# Side-chain variants of a minibinder against Lactobacillus helveticus peptide deformylase

The surface that this minibinder covered on peptide deformylase from Lactobacillus helveticus was built largely from loops, together with parts of helices and strands. It combined a hydrophobic patch with stretches rich in charged and polar side chains. The 71-residue binder lay across it using its first and fourth helices and the loop after helix 1. All structures and outcomes here were computed rather than measured, so real binding may differ.

Target sequence: MILMKDIVRDGDPVLRQVAKPLTFPLSDHYKQLAEDMMEYLVNSQDPKIAEKHQLRAGVGLAAPQVGEGVQMAALLVPDDKGEIIFKEVYVNPEIVSESVRQACLSEGEGCLSVDKVINGYVPRPDKLTIHYYTVDGEEKTIRLKDYPAIVSSHEIDHLNGHLFYDRINKKEPFALKEDTVVIS

Starting binder: SEVEELFEAILRFFRIQPPEMPESEVRRRFDQAIRDAGTDDPERIARAFARRIGGFLGLLVLVYVLRARAQ

Predicted starting complex, target first:
Amino acid sequence: MILMKDIVRDGDPVLRQVAKPLTFPLSDHYKQLAEDMMEYLVNSQDPKIAEKHQLRAGVGLAAPQVGEGVQMAALLVPDDKGEIIFKEVYVNPEIVSESVRQACLSEGEGCLSVDKVINGYVPRPDKLTIHYYTVDGEEKTIRLKDYPAIVSSHEIDHLNGHLFYDRINKKEPFALKEDTVVIS
Amino acid sequence: SEVEELFEAILRFFRIQPPEMPESEVRRRFDQAIRDAGTDDPERIARAFARRIGGFLGLLVLVYVLRARAQ
């Protein structure tokens, strides 16, 4: 079971390295890692388990955040009714198309690996097309927008050695391009 | 009351995941959410509160309190 103590924090080199692609079939270790990363997100969104283990709630977790420099990320995105609208473990994901129009969350972003609050809008493409593999090696291409696209962009950034605040305008943290969609 | 239980659940969530605001501001936004919802229905109040928080934090606190009520 992944706990908060297992989450790698900003300053660790693994968060700034480009993660290595995985080969198929996945080893038992990487199959277990995928299960454990998704388990963290599920547990972090369960009030009893999250309170018991003091888990910060999350919608995404990348393998570098648990000390594994590999191209794997888990996503568990709910809607405003508490229903899961996107659940996946990406292996070797690649953004193959992105919209010119950007979007950001009205409250900025946070990350399990960044302990302090960093203010500012985090502009990302509003829409994405992502090519990836499942844990079982099934090849997929999907199109995402809004919340699932923002979470996917955030987690894929981790796989490329980027943290969310890299995208914040340093001089004017709340400046946006004219037609940027602000999602509340 | 169910409304008081809702606020207590919100506070439990924010003890795990502290917001950028003092508890008095959390209370103020909760009181405004009650007015926005226009009902005593805790789920409608929770949704209004989540909109006043915004972002993933708003979404995650909403999911937390909805699931806590189902338990």
């Amino acid at each position: 079971m992944i706990l908060m103590k297992d989450i790698v924090r900003d300053g660790d080199p693994v968060l700034r390295q480009v993660a290595k692609p995985l080969t198929f079939p996945l080893s038992d270790h990487y199959k277990q890692l995928a299960e454990d990363m998704m388990e963290y997100l599920v547990n972090s969104q369960d009030p009893k388990i999250a309170e018991k283990h003091q888990l910060r709630a999350g919608v995404g977790l990348a393998a570098p955040q648990v000390g594994e420099g590999v191209q794997m990320a888990a996503l568990l995105v709910p809607d405003d009714k508490g229903e899961i609208i996107f659940k996946e473990v990406y292996v070797n994901p690649e953004i193959v198309s992105e919209s010119v129009r950007q979007a950001c969350l009205s409250e900025g972003e946070g990350c399990l690996s960044v302990d302090k609050v960093i203010n500012g809008y985090v502009p990302r493409p509003d829409k994405l097309t992502i090519h990836y593999y499942t844990v079982d090696g099934e090849e997929k291409t999907i199109r995402l927008k809004d919340y699932p696209a923002i979470v996917s962009s955030h987690e894929i950034d981790h796989l490329n050695g980027h943290l969310f605040y890299d995208r914040i305008n340093k001089k004017e943290p709340f400046a946006l391009k004219e037609d940027t969609v602000v999602i509340s | 009351s169910e409304v008081e239980e809702l606020f207590e659940a919100i506070l439990r969530f924010f003890r795990i995941q502290p917001p950028e605001m003092p508890e008095s501001e959390v209370r103020r936004r909760f009181d405004q959410a009650i007015r926005d919802a226009g009902t005593d229905d805790p789920e409608r109040i929770a949704r209004a509160f989540a909109r006043r928080i915004g972002g993933f934090l708003g979404l995650l606190v909403l999911v937390y309190v909805l699931r806590a009520r189902a338990q």

Each step made one mutation in the incumbent, the best design up to that point.

## Step 1: R67Q

R67Q gave a large predicted loss. From helix 4, the arginine had hydrogen-bonded to the backbone of target Q45 and G82 and rested against P47. The glutamine variant could not be placed reliably on the target, so blaming the loss on those interactions remained an inference. Arginine stayed.

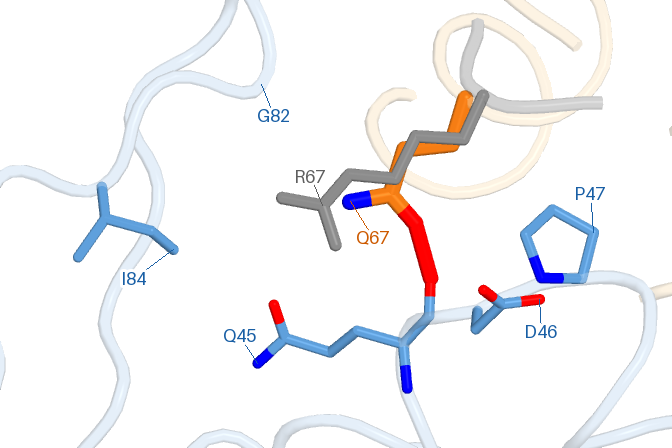
R67Q, with the old side chain in gray, the new one in orange, and target Q45, D46, P47, G82 and I84 in blue. The close-ups each come from a single predicted structure, whose polar contacts are dashed; the text goes by what most predictions agree on, which may be fewer bonds.

## Step 2: Y64F

Y64F was predicted to improve binding and became the incumbent. The tyrosine, in helix 4, had touched target P47, whereas phenylalanine reached E51 as well. Binder I16 also picked up target A50, and binder L60 met target G58. Removing the hydroxyl probably let the ring settle more closely against the target helix.

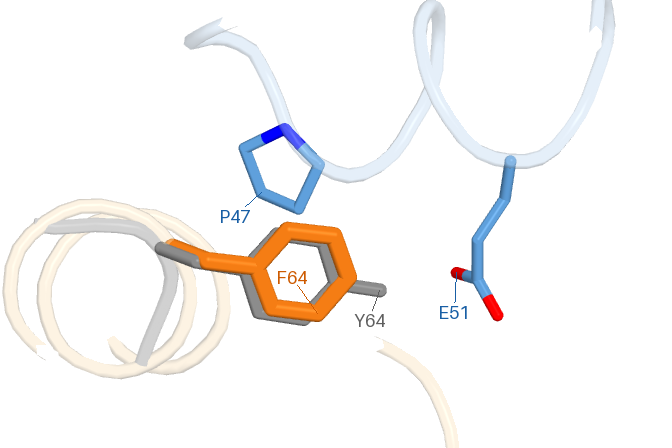
Y64F beside target P47 and E51.

## Step 3: R67N

Predicted affinity decreased with R67N, and the mutation was dropped. Asparagine kept the hydrogen bond to the target's Q45 backbone and the contact with P47, but lost the bond to G82, while neighbouring helix 4 contacts shifted around target D80 to G82. Since both amides had fared worse than arginine, its length or charge seemed to matter.

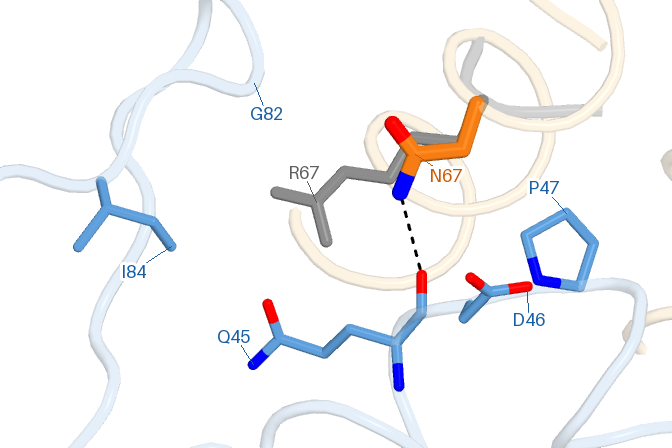
R67N with target Q45, D46, P47, G82 and I84.

## Step 4: I16H

I16H was predicted to be tolerated, without displacing the incumbent. In helix 1, isoleucine had lain against target A50, E51 and Q54. Histidine gave up E51 but reached L55 and hydrogen-bonded to its backbone. Binder F64 also lost target E51, while binder R47 formed a salt bridge with target D80. These exchanges apparently cancelled out.

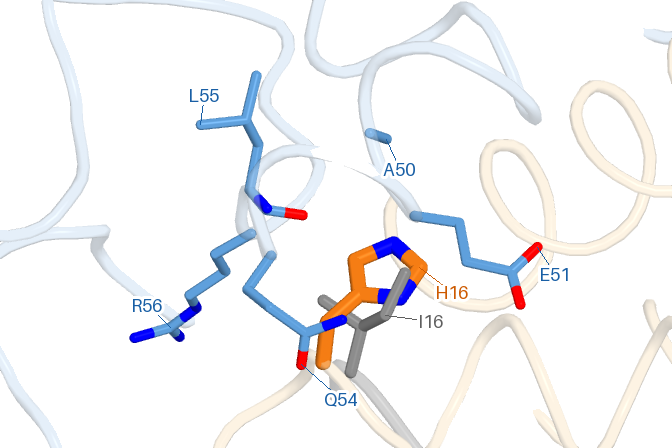
I16H among target A50, E51, Q54, L55 and R56.

## Step 5: R12H

R12H was predicted to be severely damaging and was discarded. The helix 1 arginine had formed a salt bridge with target E51; histidine still touched that glutamate but offered a hydrogen bond instead. Binder Q17 also lost its bond to the target's A57 backbone. A short, mostly neutral ring was probably a poor substitute for a long cation facing a carboxylate.

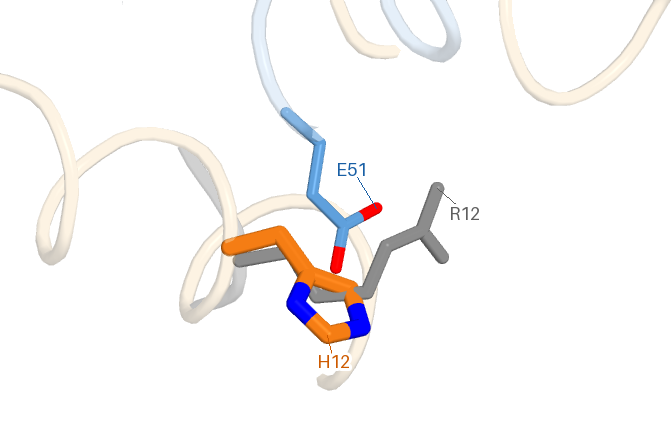
R12H opposite target E51.

## Step 6: L59V

L59V left predicted binding about the same, so leucine remained in helix 4. It had contacted target P78 and D79, whereas valine contacted P78 and Y147. Either aliphatic side chain seemed able to cover the proline.

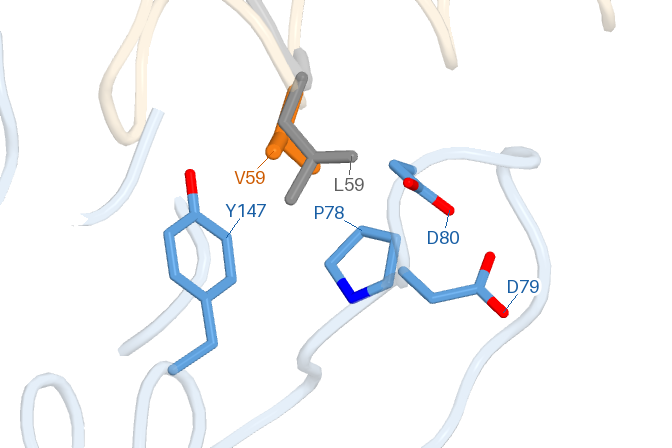
Binder L59V near target P78, D79, D80 and Y147.

## Step 7: A9I

A9I brought a predicted gain and was carried forward with Y64F. Neither side chain at this helix 1 position made a persistent contact with the target. Elsewhere, binder I16 gained target L55 and binder P18 gained target R56. The larger side chain may have adjusted the binder's internal packing and so repositioned the helix and following loop.

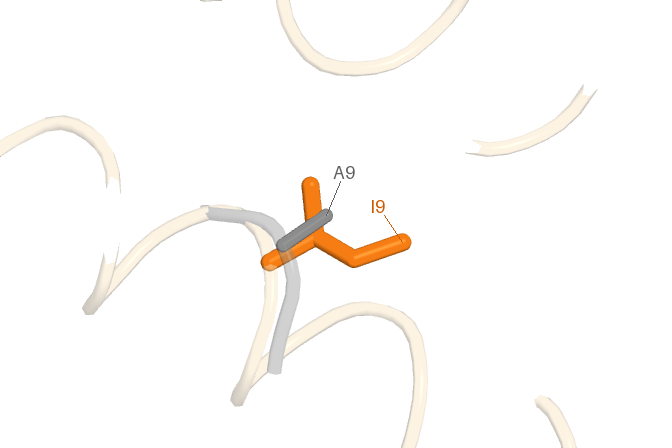
A9I on the binder, with no target residue near enough to be drawn.

## Step 8: F56K

F56K was predicted to be roughly neutral and was not adopted. From helix 4, phenylalanine had spanned the target's hydrophobic patch of V59, L105, Y147, I150 and V151. Lysine retained only V59 and Y147, presumably through its methylene chain. The contacts did not explain why giving up the rest cost so little.

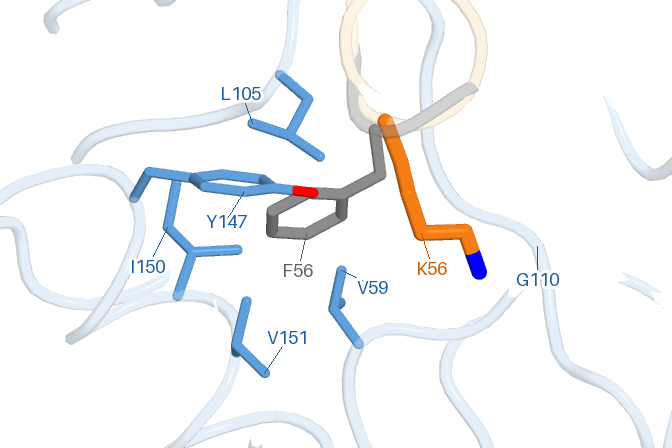
Binder F56K with target V59, L105, G110, Y147, I150 and V151.

## Step 9: G55W

G55W was predicted to impair binding, so glycine was kept. Sitting in the loop just before helix 4, it had only grazed the target. Tryptophan lay against target L105, Y147, I183 and S184, and its backbone hydrogen-bonded to S106. However, binder F56 lost target V59 and Y147. The indole may have crowded its neighbour, or the turn may have needed glycine's backbone freedom.

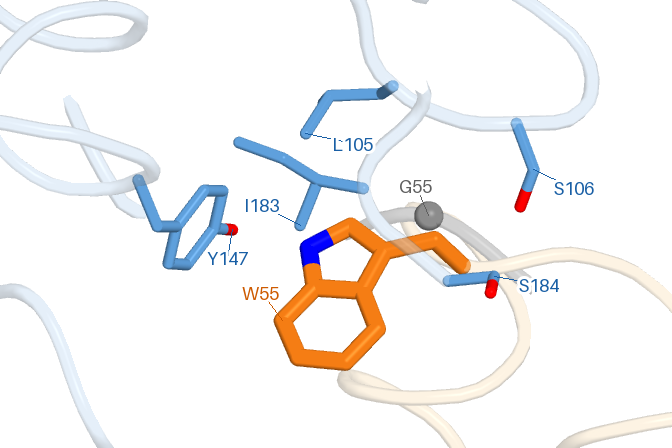
G55W with target L105, S106, Y147, I183 and S184.

## Step 10: V63H

V63H produced a predicted loss and was set aside. The helix 4 valine had rested on target P78. Histidine left the proline for target Q45 and hydrogen-bonded to the G82 backbone, while binder R67 lost its own bond to G82 and formed a salt bridge with target D46. The new polar interactions apparently did not repay the loss of a compact nonpolar fit.

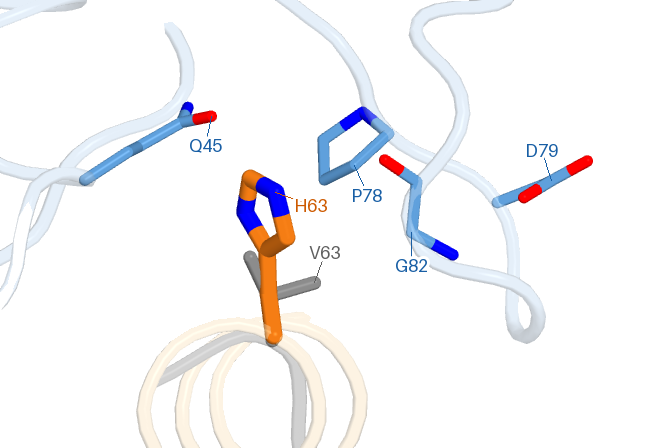
V63H among target Q45, P78, D79 and G82.

## Step 11: P19K

With P19K, predicted affinity was essentially unchanged, and the incumbent stood. The loop proline had leaned on target V117, which lysine only brushed, and binder Q71 lost its hydrogen bond to target D46. Neither interaction appeared decisive.

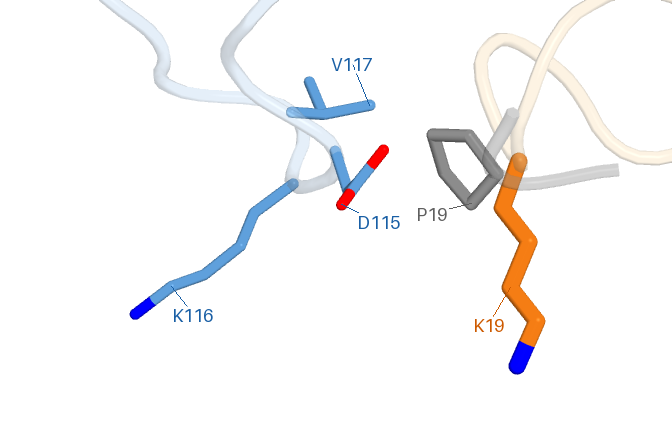
P19K near target D115, K116 and V117.

## Step 12: Q17N

Q17N was predicted to be advantageous and joined A9I and Y64F in the incumbent. Both amides hydrogen-bonded from the binder loop to the backbone of target A57. Along helix 4, L62 gained target K81 and V63 gained target G82, while L66 lost K81 and R67 lost its G82 bond. Binder P18 also left target R56. A shorter side chain might hold the A57 bond at less cost in flexibility, though the contacts gave no clear explanation.

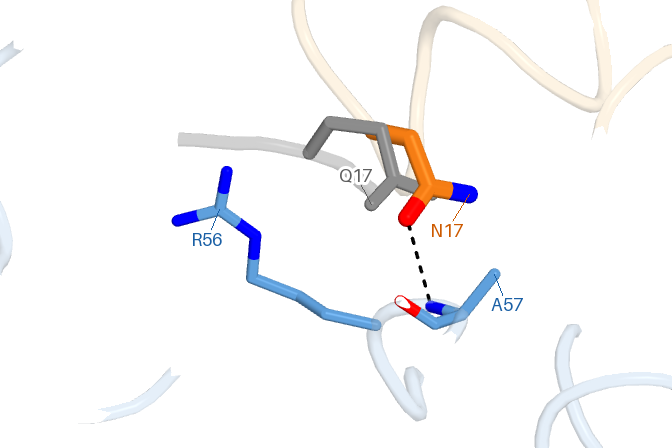
Q17N beside target R56 and A57.

## Step 13: L62N

L62N was predicted to be tolerated but was not retained. The helix 4 leucine had lain along target D80 and K81, and asparagine replaced that contact with a hydrogen bond to the D80 backbone. Binder F56 gained target I150 as binder L59 lost target P78. This polar target loop seemed to accept either arrangement.

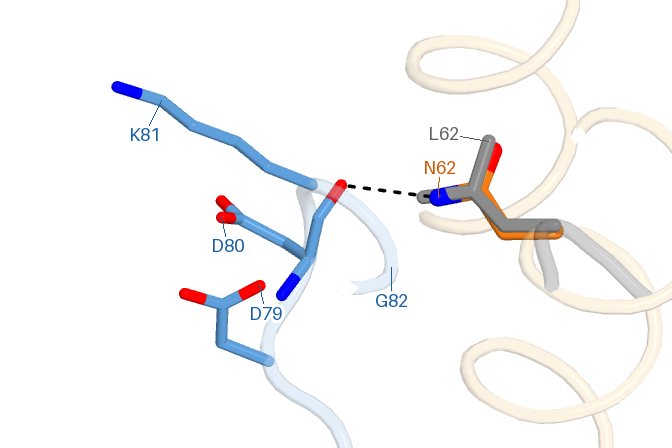
L62N beside target D79, D80, K81 and G82.

## Step 14: L62K

L62K decreased predicted affinity, leaving leucine in place. Lysine touched target D80 and, like asparagine, bonded to its backbone, but it lacked leucine's contact with K81, and binder V63 lost target G82. No salt bridge appeared despite the nearby aspartates. A positive charge close to target K81 may have been unfavourable.

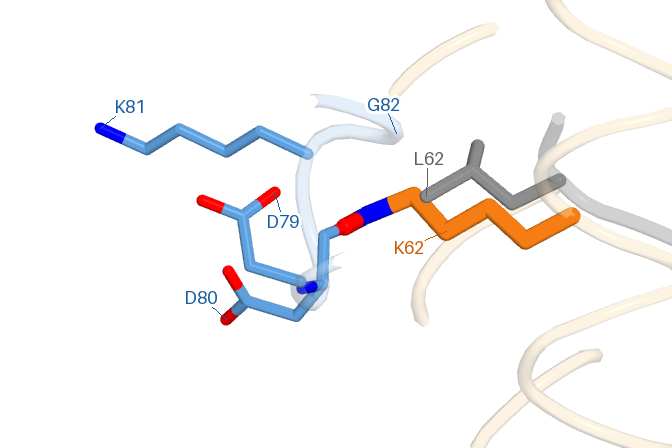
L62K with target D79, D80, K81 and G82.

## Step 15: I16R

I16R was predicted to impair binding greatly and was rejected. Arginine kept isoleucine's contacts with target A50, E51 and Q54, but exchanged the packing against L55 for a hydrogen bond to its backbone. Binder L62 also lost target K81. These modest changes hardly explained so large a loss. Because histidine had made a similar bond without penalty, arginine's length or its charge, a helical turn from binder R12, was the likelier cause.

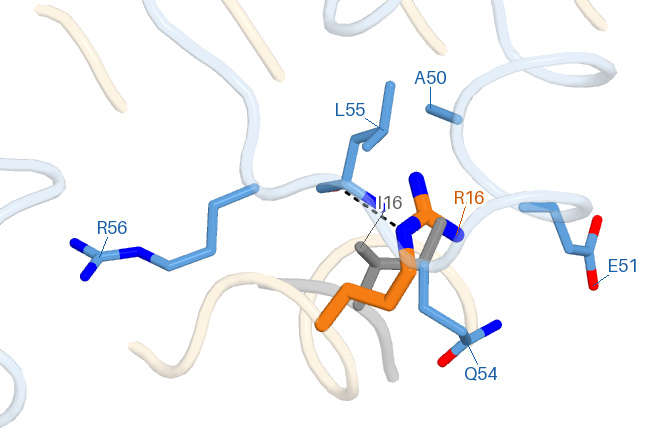
I16R among target A50, E51, Q54, L55 and R56.

## The design with A9I, Q17N and Y64F

The best design of the series carried A9I, Q17N and Y64F. It showed a large predicted gain over the start, and its interface was modelled with confidence.

Final binder: SEVEELFEIILRFFRINPPEMPESEVRRRFDQAIRDAGTDDPERIARAFARRIGGFLGLLVLVFVLRARAQ

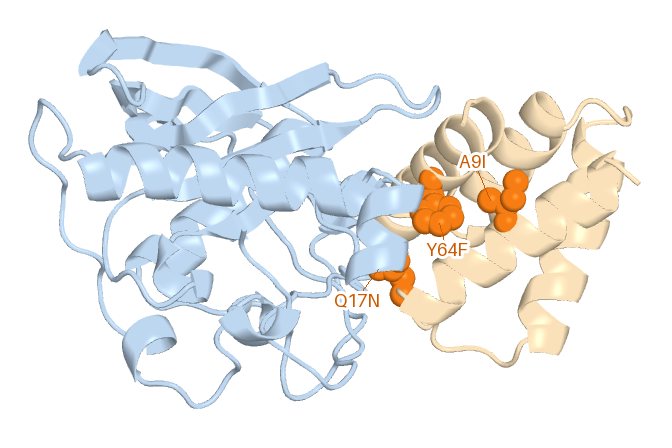
The whole final complex, with the target in pale blue, the binder in pale orange and the side chains that differ from the start as orange spheres.

## What this target wants from a binder

Around binder helix 1, the predictions favoured arginine at 12 to pair with target E51, isoleucine or histidine at 16 against target A50, Q54 and L55, and asparagine at 17 to bond with the target's A57 backbone. Isoleucine was preferred to alanine at 9, probably for indirect support.

On helix 4, they favoured valine at 63 against target P78, phenylalanine at 64 over target P47 and E51, and arginine at 67 reaching the target's Q45 backbone. Binder F56 and L60 covered the surface around target V59, although 56 tolerated lysine and 60 was never varied. There was also latitude in the binder for lysine at 19, valine at 59 and asparagine at 62.

The predictions argued against histidine at binder positions 12 or 63, amides at 67, arginine at 16, lysine at 62 and tryptophan at 55. Several of those variants made new contacts and still fared worse, whereas the favoured mutations left charge unchanged and appeared to refine an existing fit.